# Mutations in a nanobody against alkaline-shock protein

Target, alkaline-shock protein from Bacillota: MKKLLGNNTKGVTAYGDNVLFSIIQLATLEISGVDSLVGKGVKMNIAAGIVNVSVTIKVRADVSCADVAFRVQNNIKRTLETTTDFKAGTIDVNILGVEFKEYKDINTL

Starting nanobody, numbered sequentially along the chain: EVQLVESGGGLVQAGGSLRLSCAASGSLAGANAIGWYRQAPGKQRVVVASISRDGEVLYSNSVKGRFTISRDNAKNTVYLQMNSLKPEDTAVYYCWLLLEGQRPYWGQGTQVTVSS

Predicted starting complex, target first:
């Protein structure tokens, strides 16, 4: 497990990879309209106290993809900046697909 | 499905302490992370504390040094020890659980009120 270092005016703070990934997963999955993360679904790049994040999600049917993406971006930024010394940089939300409500026989109706 | 039930909230004067408990209906042993939110009236829900699978902890900057998260996997319970409470800590506190491949669970919350 790697330590990720924040670099800001307060000095350097070390954070574990798993705790940062988990917080970003939480901030993504708690948003109404997000169904799931695809695969690992979260990538981070951290330099000079700035965290760049890419998340890949499926959304629920009947949602605005733009609205969901905006709310995910804002929530990730807020969560990172209130729980760490990092600043949020680029937050990309990649919508790979749509999850339909399950019927008993998904492929018949 | 896991149910989470928070308890231990109440009214306390500034500078006081409370210990919150969160009982889970299922095992906590495999969780990706467990933690606490809080939501003050008219504000968005925010993360207060998190403990990851490997035992690393994260606290919001507003509670760091005052709050301590812990868990007891044998009892399927997570705790939040809150010391040096301030009026701005007044909120409904929710525990949350993140399992692999699932949406987060959270409970119904417990009210914490800190008077000056």
């Amino acid at each position: 497990m790697k330590k990720l270092l924040g670099n800001n005016t307060k000095g350097v703070t070390a954070y574990g990879d798993n705790v940062l990934f988990s917080i970003i997963q939480l901030a993504t999955l708690e948003i109404s309209g997000v169904d799931s993360l695809v695969g690992k679904g979260v990538k981070m790049n951290i330099a000079a106290g700035i965290v760049n994040v890419s998340v890949t999600i499926k959304v629920r049917a009947d949602v605005s993809c733009a609205d969901v993406a905006f709310r995910v971006q804002n929530n990730i930024k807020r969560t990172l900046e209130t729980t760490t010394d990092f600043k949020a940089g680029t937050i990309d939300v990649n919508i790979l697909g749509v999850e339909f409500k399950e019927y008993k026989d998904i492929n018949t109706l | 499905e896991v149910q989470l039930v928070e308890s231990g909230g109440g009214l306390v004067q500034a500078g006081g302490s409370l210990r919150l408990s969160c009982a889970a209906s299922g095992s906590l042993a495999g969780a990706n992370a467990i933690g606490w939110y809080r939501q003050a009236p008219g504000k968005q829900r925010v993360v207060v504390a998190s403990i990851s699978r490997d035992g690393e902890v994260l606290y919001s900057n507003s509670v760091k040094g005052r709050f301590t998260i812990s868990r007891d996997n044998a009892k399927n319970t997570v705790y939040l020890q809150m010391n040096s409470l301030k009026p701005e800590d007044t909120a409904v506190y929710y525990c949350w659980l993140l399992l692999e491949g699932q949406r987060p669970y959270w409970g119904q919350g417990t009210q914490v009120t800190v008077s000056s």

All structures and effects on binding below were computed predictions, not measurements.

## Leu58→Phe + Tyr59→Phe + Leu98→Thr

The prediction for this mutant was greatly impaired binding relative to the reference, the best design so far, which was initially the starting nanobody. Binder Leu58 in CDR2 had packed against target Tyr15, Val19, Ile23, Thr83 and Thr84, while binder Tyr59 grazed target Thr83. In CDR3, Leu98 had rested on target Ser22 and Gln25. The mutant could not be placed reliably, leaving its contacts unknown.

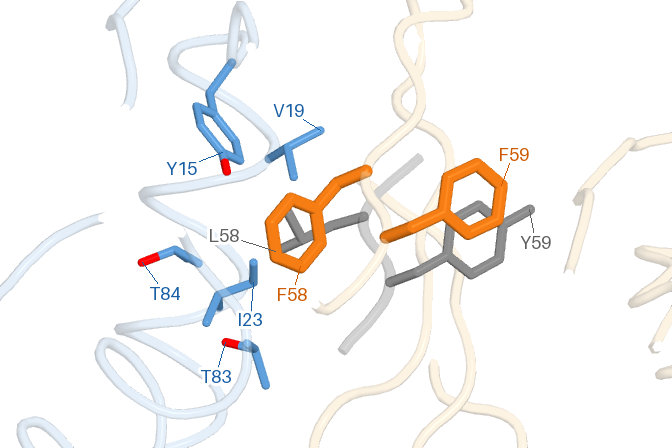
Leu58→Phe and Tyr59→Phe near target Tyr15, Val19, Ile23 and Thr83, with old side chains gray, new ones orange and target residues blue. Throughout, dashed lines are the polar contacts of just the one model drawn; the discussion ignores those that don't recur across predictions.

## Asp54→Asn + Leu58→Phe + Tyr59→Arg

Binding after these mutations was predicted to be reduced. Binder Asp54 had packed on target Met1 and hydrogen-bonded to Asn18, which the neutral Asn54 only brushed. Phe58 kept leucine's partners, and Arg59 lightly touched target Tyr15 and Thr83. An aromatic ring could evidently fit at 58, so the lost hydrogen bond may have contributed to the decline.

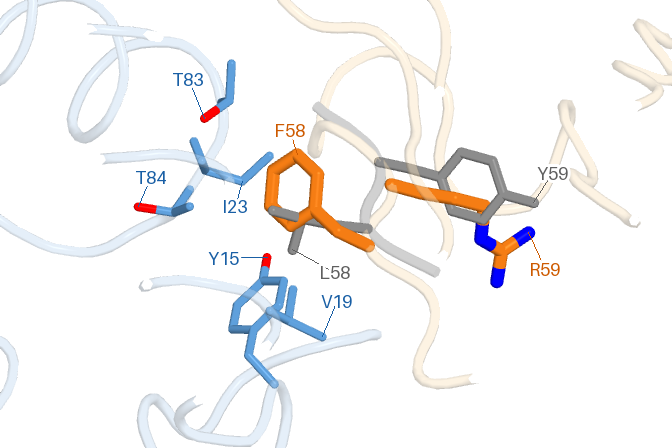
Leu58→Phe and Tyr59→Arg beside target Tyr15, Val19, Ile23 and Thr83.

## Leu58→Gln + Gln102→Glu + Arg103→Leu

With these mutations on the binder, predicted binding fell far below the reference. In CDR3, Gln102 had skimmed target Leu29, and Arg103 had hydrogen-bonded to the backbone of target Leu29 and Val34. No dependable complex emerged. A leucine side chain cannot donate such bonds, and polar Gln58 may have suited its largely hydrophobic site poorly.

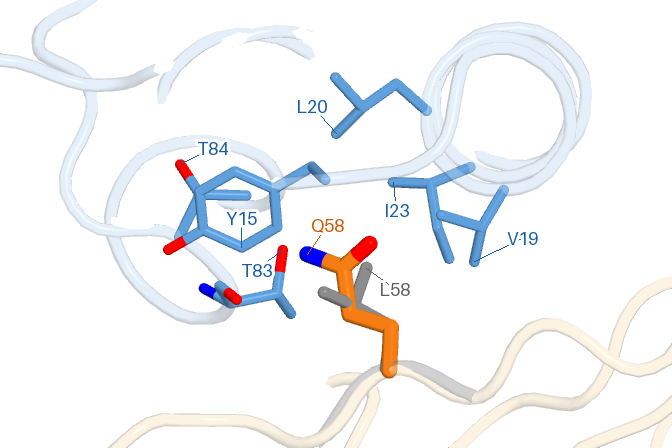
Leu58→Gln, overlaid on the reference pose, near target Tyr15, Val19 and Ile23.

## Ser52→Glu + Asp54→Glu + Leu58→Glu

The binder bearing these glutamates was predicted to stick to the target far less well than the reference. Its Ser52 had fitted against target Asn18 and Val19. The new binding arrangement was unresolved, but burying a carboxylate is costly, and Glu58 would have faced the greasy side chains of target Val19 and Ile23.

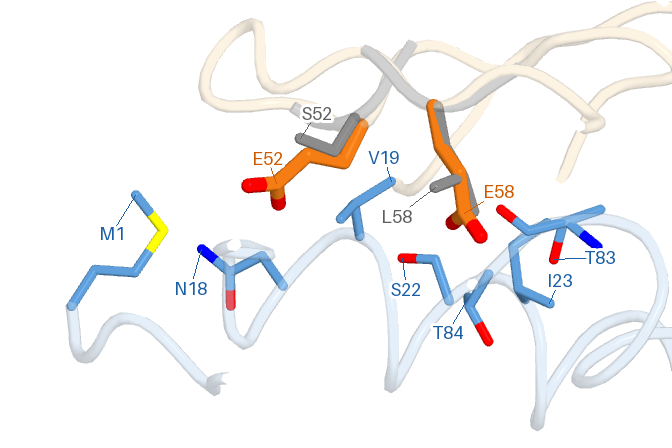
Leu58→Glu and Ser52→Glu, overlaid on the reference pose, near target Asn18, Val19 and Ile23.

## Asp54→Thr + Leu98→Asn + Pro104→Gln

This binder ended up with much weaker predicted binding. Its CDR3 Pro104 had lain against target Leu26 and Leu29 on a helix. No trustworthy structure showed the new contacts, though replacing both Leu98 and Pro104 with polar amides plausibly made the loop a poorer cover for that helix.

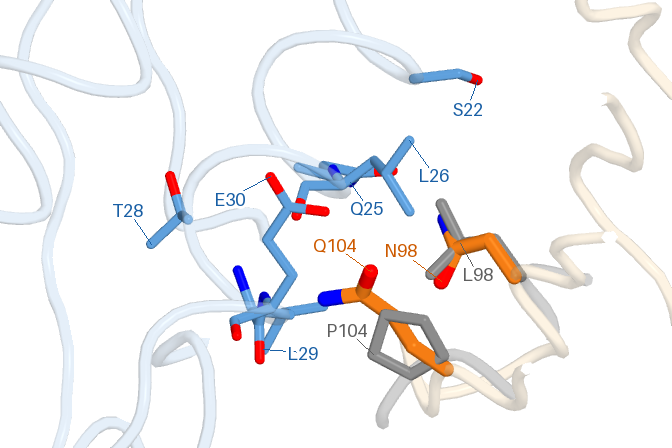
Leu98→Asn and Pro104→Gln, overlaid on the reference pose, by target Ser22, Gln25, Leu26 and Leu29.

## Asn32→Tyr + Glu56→Pro + Tyr59→Phe

For this mutant, modelled association was strongly disfavored relative to the reference. Binder Glu56 had packed on target Met1, formed a salt bridge with Lys3 and hydrogen-bonded to the Gly16 backbone. Pro56 merely brushed target Gly16 and Val19. In CDR1, residue 32 traded faint contact with target Ser22 and Gln25 for faint contact with Asn18, and Phe59 still grazed target Thr83. Losing the glutamate's polar bonds seemed the likeliest cost.

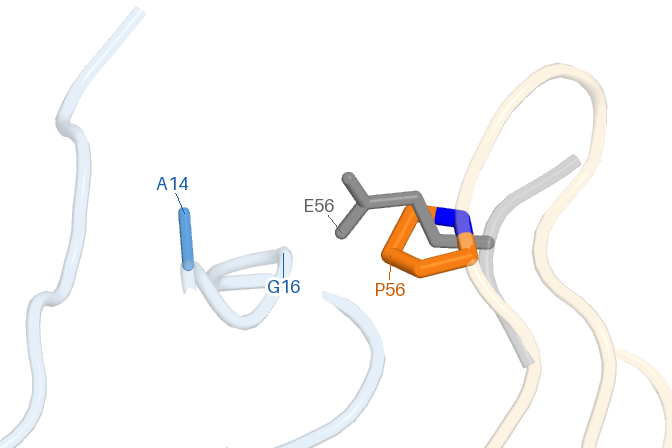
Glu56→Pro near target Ala14 and Gly16, with the old binder overlaid on the new pose.

## Ala33→Arg + Asp54→Ile + Leu58→Met

The prediction here was severely impaired binding. Binder Ala33 had sat just within reach of target Ser22, where a long, charged arginine might have been crowded. Ile54 had no polar group to continue the hydrogen bond to target Asn18. With the mutant's placement uncertain, neither explanation could be checked.

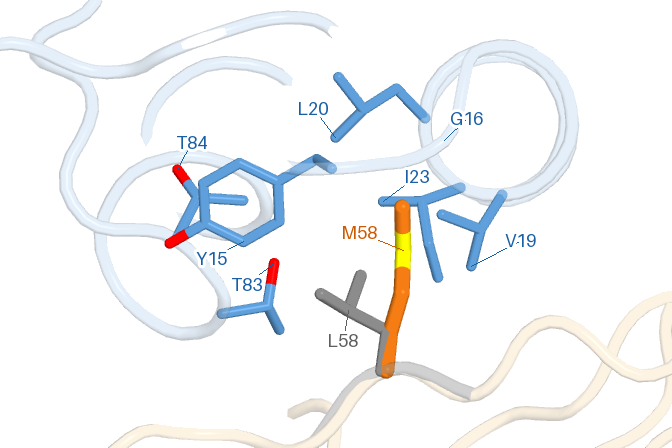
Leu58→Met, overlaid on the reference pose, among target Tyr15, Val19, Ile23 and Thr83.

## Leu58→Met + Leu98→Ile + Arg103→Pro

Computed binding after these mutations was sharply reduced. Binder Met58 kept most of leucine's partners but lost target Tyr15, and Ile98 shifted from target Ser22 and Gln25 to Gln25 and Leu26. Pro103 packed on target Asp35 in place of arginine's backbone hydrogen bonds. Gains elsewhere, including a backbone hydrogen bond from binder Gly101 to target Leu37, apparently did not compensate.

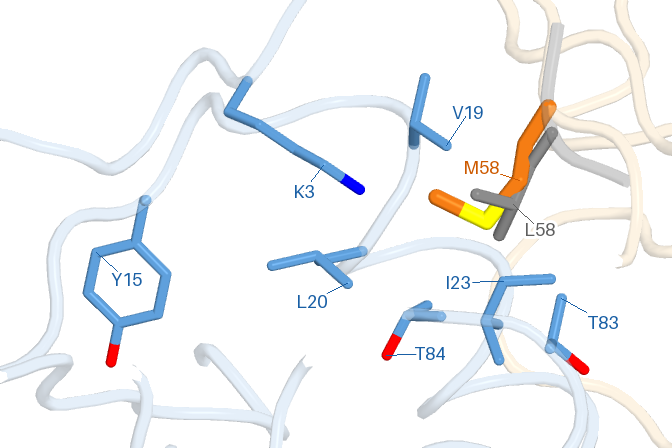
Leu58→Met beside target Tyr15, Val19, Ile23 and Thr83.

## Asp54→Val + Trp96→Leu + Pro104→Gln

These mutations put predicted binding far below the reference, and no reliable complex was obtained. Binder Trp96 in CDR3 had packed on target Leu26, as had Pro104. A smaller side chain at 96 and a polar one at 104 may have left that leucine poorly covered, while Val54 could not hydrogen-bond to target Asn18 as aspartate had.

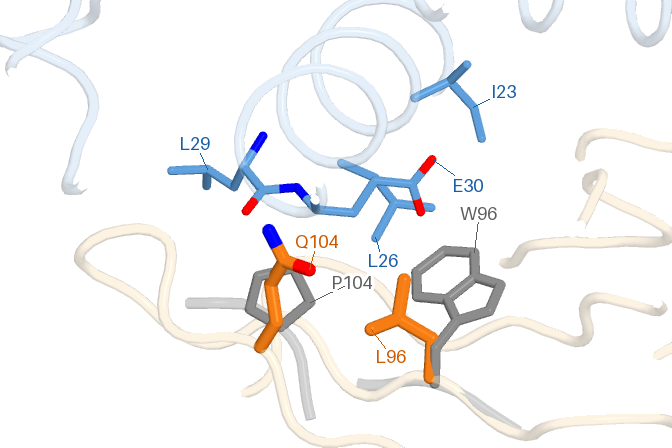
Pro104→Gln and Trp96→Leu, overlaid on the reference pose, near target Ile23, Leu26 and Leu29.

## Leu58→Ala + Leu98→Thr + Arg103→Glu

The binder carrying these mutations was expected to hold the target much less well than the reference. Its new contacts could not be established. Both leucines had been shortened, probably sacrificing packing around target Val19, Ile23 and Gln25, and Glu103 could not donate arginine's hydrogen bonds to the target backbone.

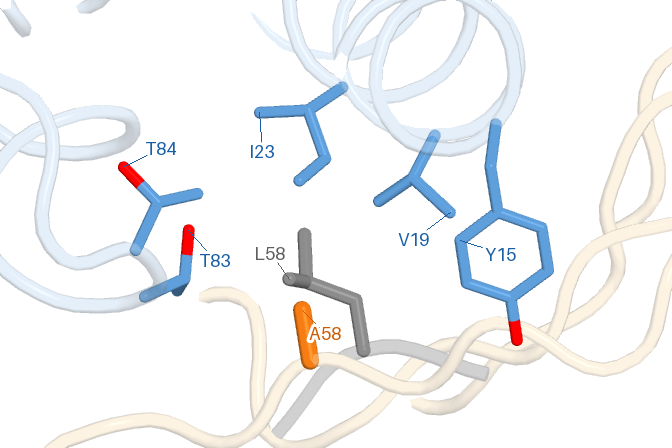
Leu58→Ala facing target Tyr15, Val19, Ile23 and Thr83.

## Ser52→Met + Asp54→Ser + Pro104→Trp

This mutant came out binding far worse in the prediction, with no settled position on the target. Binder Met52 and Trp104 were much larger than the residues they replaced. They may have overfilled the spaces beside target Asn18 and Val19 and beside Leu26 and Leu29, respectively.

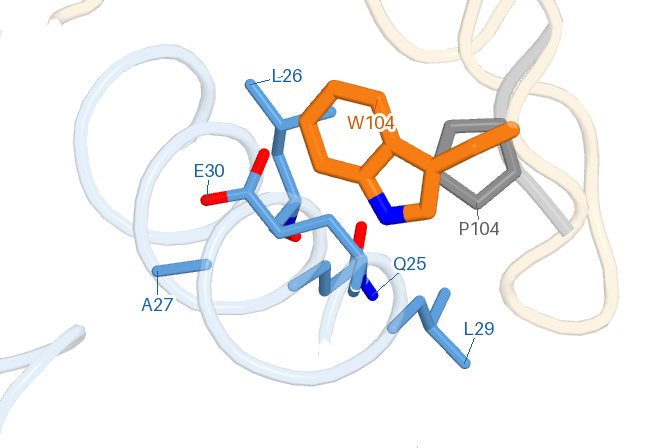
Pro104→Trp, overlaid on the reference pose, by target Gln25, Leu26, Leu29 and Glu30.

## Ser50→Asp + Leu58→Phe + Arg103→Lys

Association of this mutant was predicted to be heavily disfavored. Binder Ser50 in CDR2 had packed on target Ile23, so aspartate would have brought a charge against a hydrophobic surface. Lys103 retained arginine's charge but not its hydrogen-bonding geometry. The modelled complex was too uncertain to separate these effects.

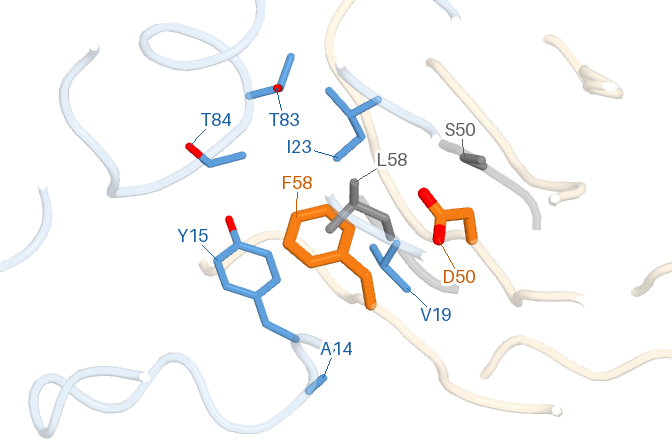
Leu58→Phe and Ser50→Asp near target Tyr15, Val19, Ile23 and Thr83.

## Val57→Thr + Leu58→Ala + Gln102→Pro

The model indicated greatly impaired binding for this mutant and could not position it reliably. Binder Val57 and Gln102 had only skimmed target Val19 and Leu29, respectively. Leu58 had been much more engaged, making its truncation the most natural suspect, although it was not tested alone.

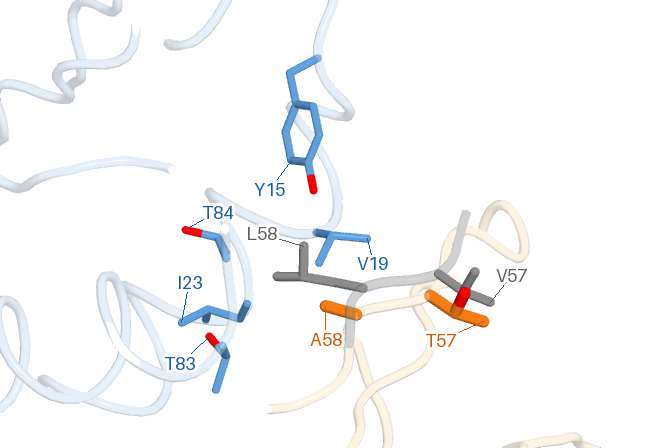
Leu58→Ala and Val57→Thr near target Tyr15, Val19 and Ile23.

## Leu28→Ile + Ser52→Thr + Gln102→Pro

Predicted binding after these mutations was improved, and the mutant became the reference. Binder Thr52 kept serine's packing on target Asn18 and Val19, adding a methyl group that may have fitted more snugly. Pro102 grazed target Leu29 as glutamine had, and CDR1 residue 28 remained without a steady contact.

Nearby, binder Glu56 gained packing on target Gly16 and a hydrogen bond to the Asn18 backbone, despite approaching the like-charged Asp17. Binder Arg103 lost its bond to target Val34 but also moved clear of the positive target Arg60. No single mutation could be credited.

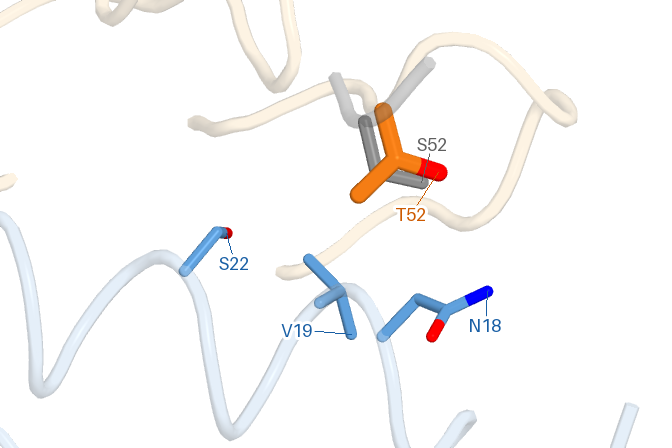
Ser52→Thr beside target Asn18, Val19 and Ser22.

## Ser50→Trp + Glu56→Thr + Val57→Met

These mutations sent predicted binding far below the new reference. Binder Ser50 had only lightly touched the target here, whereas Trp50 packed on target Ile23, Leu26 and Thr79. The binder shifted, however. Thr56 kept only packing on target Val19, losing glutamate's hydrogen bonds to the Asn18 and Val19 backbone, and Met57 made no steady contact. Binder Thr52 lost its packing, and Leu58 left target Tyr15. The bulky indole may have pried CDR2 away.

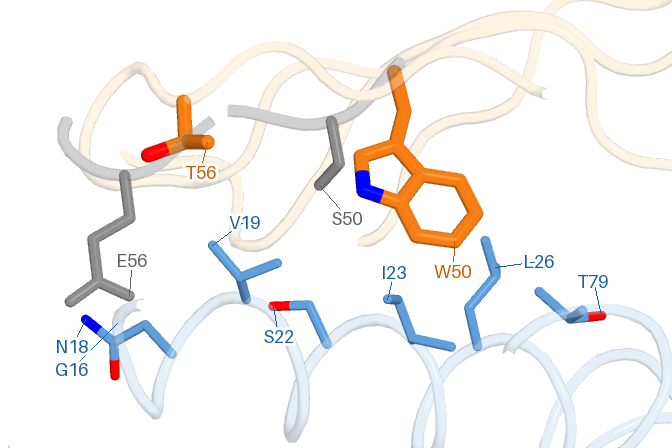
Glu56→Thr and Ser50→Trp near target Asn18, Val19, Ile23, Leu26 and Thr79.

## Arg53→Ser + Gly101→Asn + Pro104→Leu

The binder bearing these mutations was predicted to stick better than the reference, which it replaced. Binder positions 53 in CDR2 and 101 in CDR3 made no steady target contact before or after. Leu104 retained proline's packing on target Leu26 and Leu29 and also reached Glu30. Binder Asn32 gained a hydrogen bond to target Gln25, Leu98 packed on that same glutamine, and Pro102 settled against target Leu29. Leucine plausibly matched this hydrophobic stretch of helix better, though indirect effects of the other mutations remained possible.

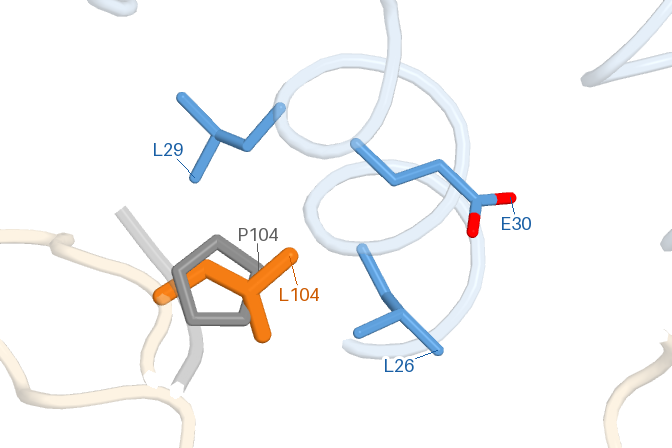
Pro104→Leu against target Leu26, Leu29 and Glu30.

## Asn32→Arg + Leu58→Phe + Leu104→Tyr

This binder ended up with far poorer predicted binding than the reference, and its placement was unreliable. The mutations replaced the asparagine bonded to target Gln25 and put aromatic rings at both leucine sites. Like tryptophan earlier, tyrosine at 104 may have been too bulky beside target Leu26 and Leu29.

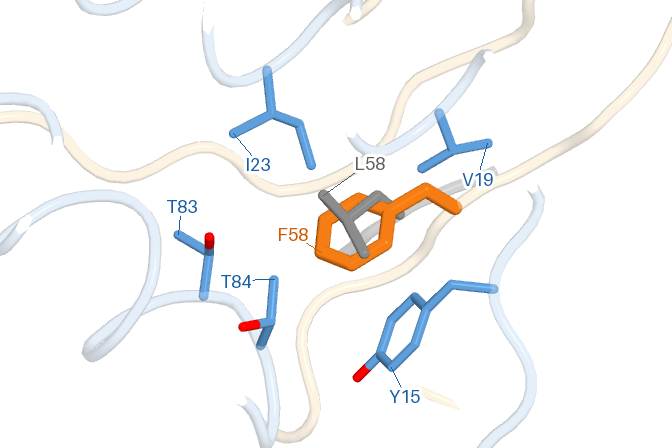
Leu58→Phe near target Tyr15, Val19, Ile23 and Thr83.

## Ser50→Asn + Val57→Arg + Leu58→Ala

For this mutant, predicted association was disfavored relative to the reference. Binder Ala58 lost target Tyr15 and only brushed Val19, Ile23 and Thr83, while Arg57 lost valine's faint contact and Glu56 let go of target Asn18. Binder Asn50 gained a hydrogen bond to target Ser22, and framework Lys64 a salt bridge with target Asp85, but these apparently could not replace the lost contacts.

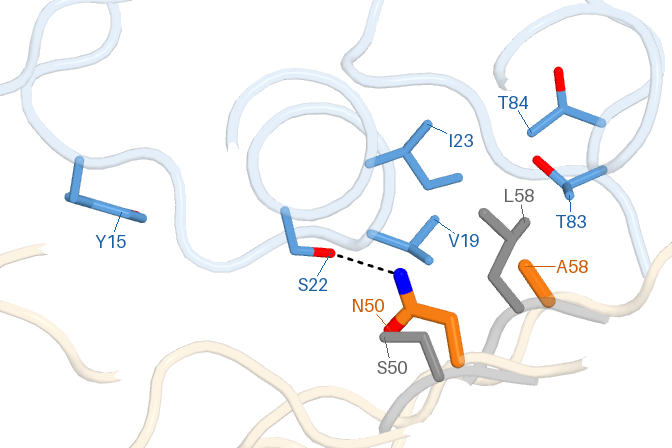
Leu58→Ala and Ser50→Asn near target Val19, Ser22, Ile23 and Thr83.

## The final design

The best design carried Leu28→Ile + Ser52→Thr + Gln102→Pro and Arg53→Ser + Gly101→Asn + Pro104→Leu. It was predicted to bind better than the starting nanobody, with a confidently modelled interface.

Final sequence: EVQLVESGGGLVQAGGSLRLSCAASGSIAGANAIGWYRQAPGKQRVVVASITSDGEVLYSNSVKGRFTISRDNAKNTVYLQMNSLKPEDTAVYYCWLLLENPRLYWGQGTQVTVSS

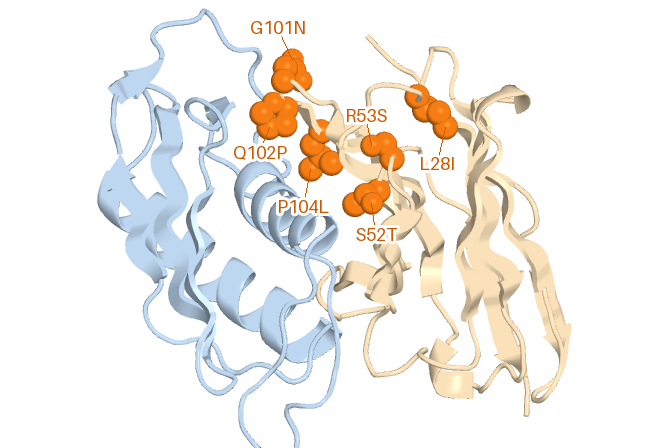
The final complex, with the target pale blue, the binder pale orange and side chains that differ from the start as orange spheres.

## What the predictions favored against this target

The predictions favored medium-sized aliphatic side chains over the target's hydrophobic helical surface. Binder Leu58 covered target Tyr15, Val19, Ile23 and Thr83, and every mutant replacing it fared worse, though always alongside other mutations. Binder Leu104, Trp96, Leu98 and Pro102 together covered the stretch from target Ser22 to Glu30, while the compact Thr52 fitted against target Asn18 and Val19.

Polar partners were favored around this patch: binder Asp54 for target Asn18, Glu56 for the backbone of target Asn18 and Val19, and Asn32 for target Gln25. The framework also contributed, although these positions were never varied. Binder Tyr37 and Arg45 bonded to target Glu30, Val47 packed on target Ile23 and Thr83, and Asn61 bonded to the target backbone at Thr82 and Thr84.

Since mutations came in groups, the cautions were inferences: avoid shrinking Leu58 or making it polar, removing the acids at 54 and 56, adding bulk or charge at 50 and 52, or placing an amide or large aromatic ring at 104.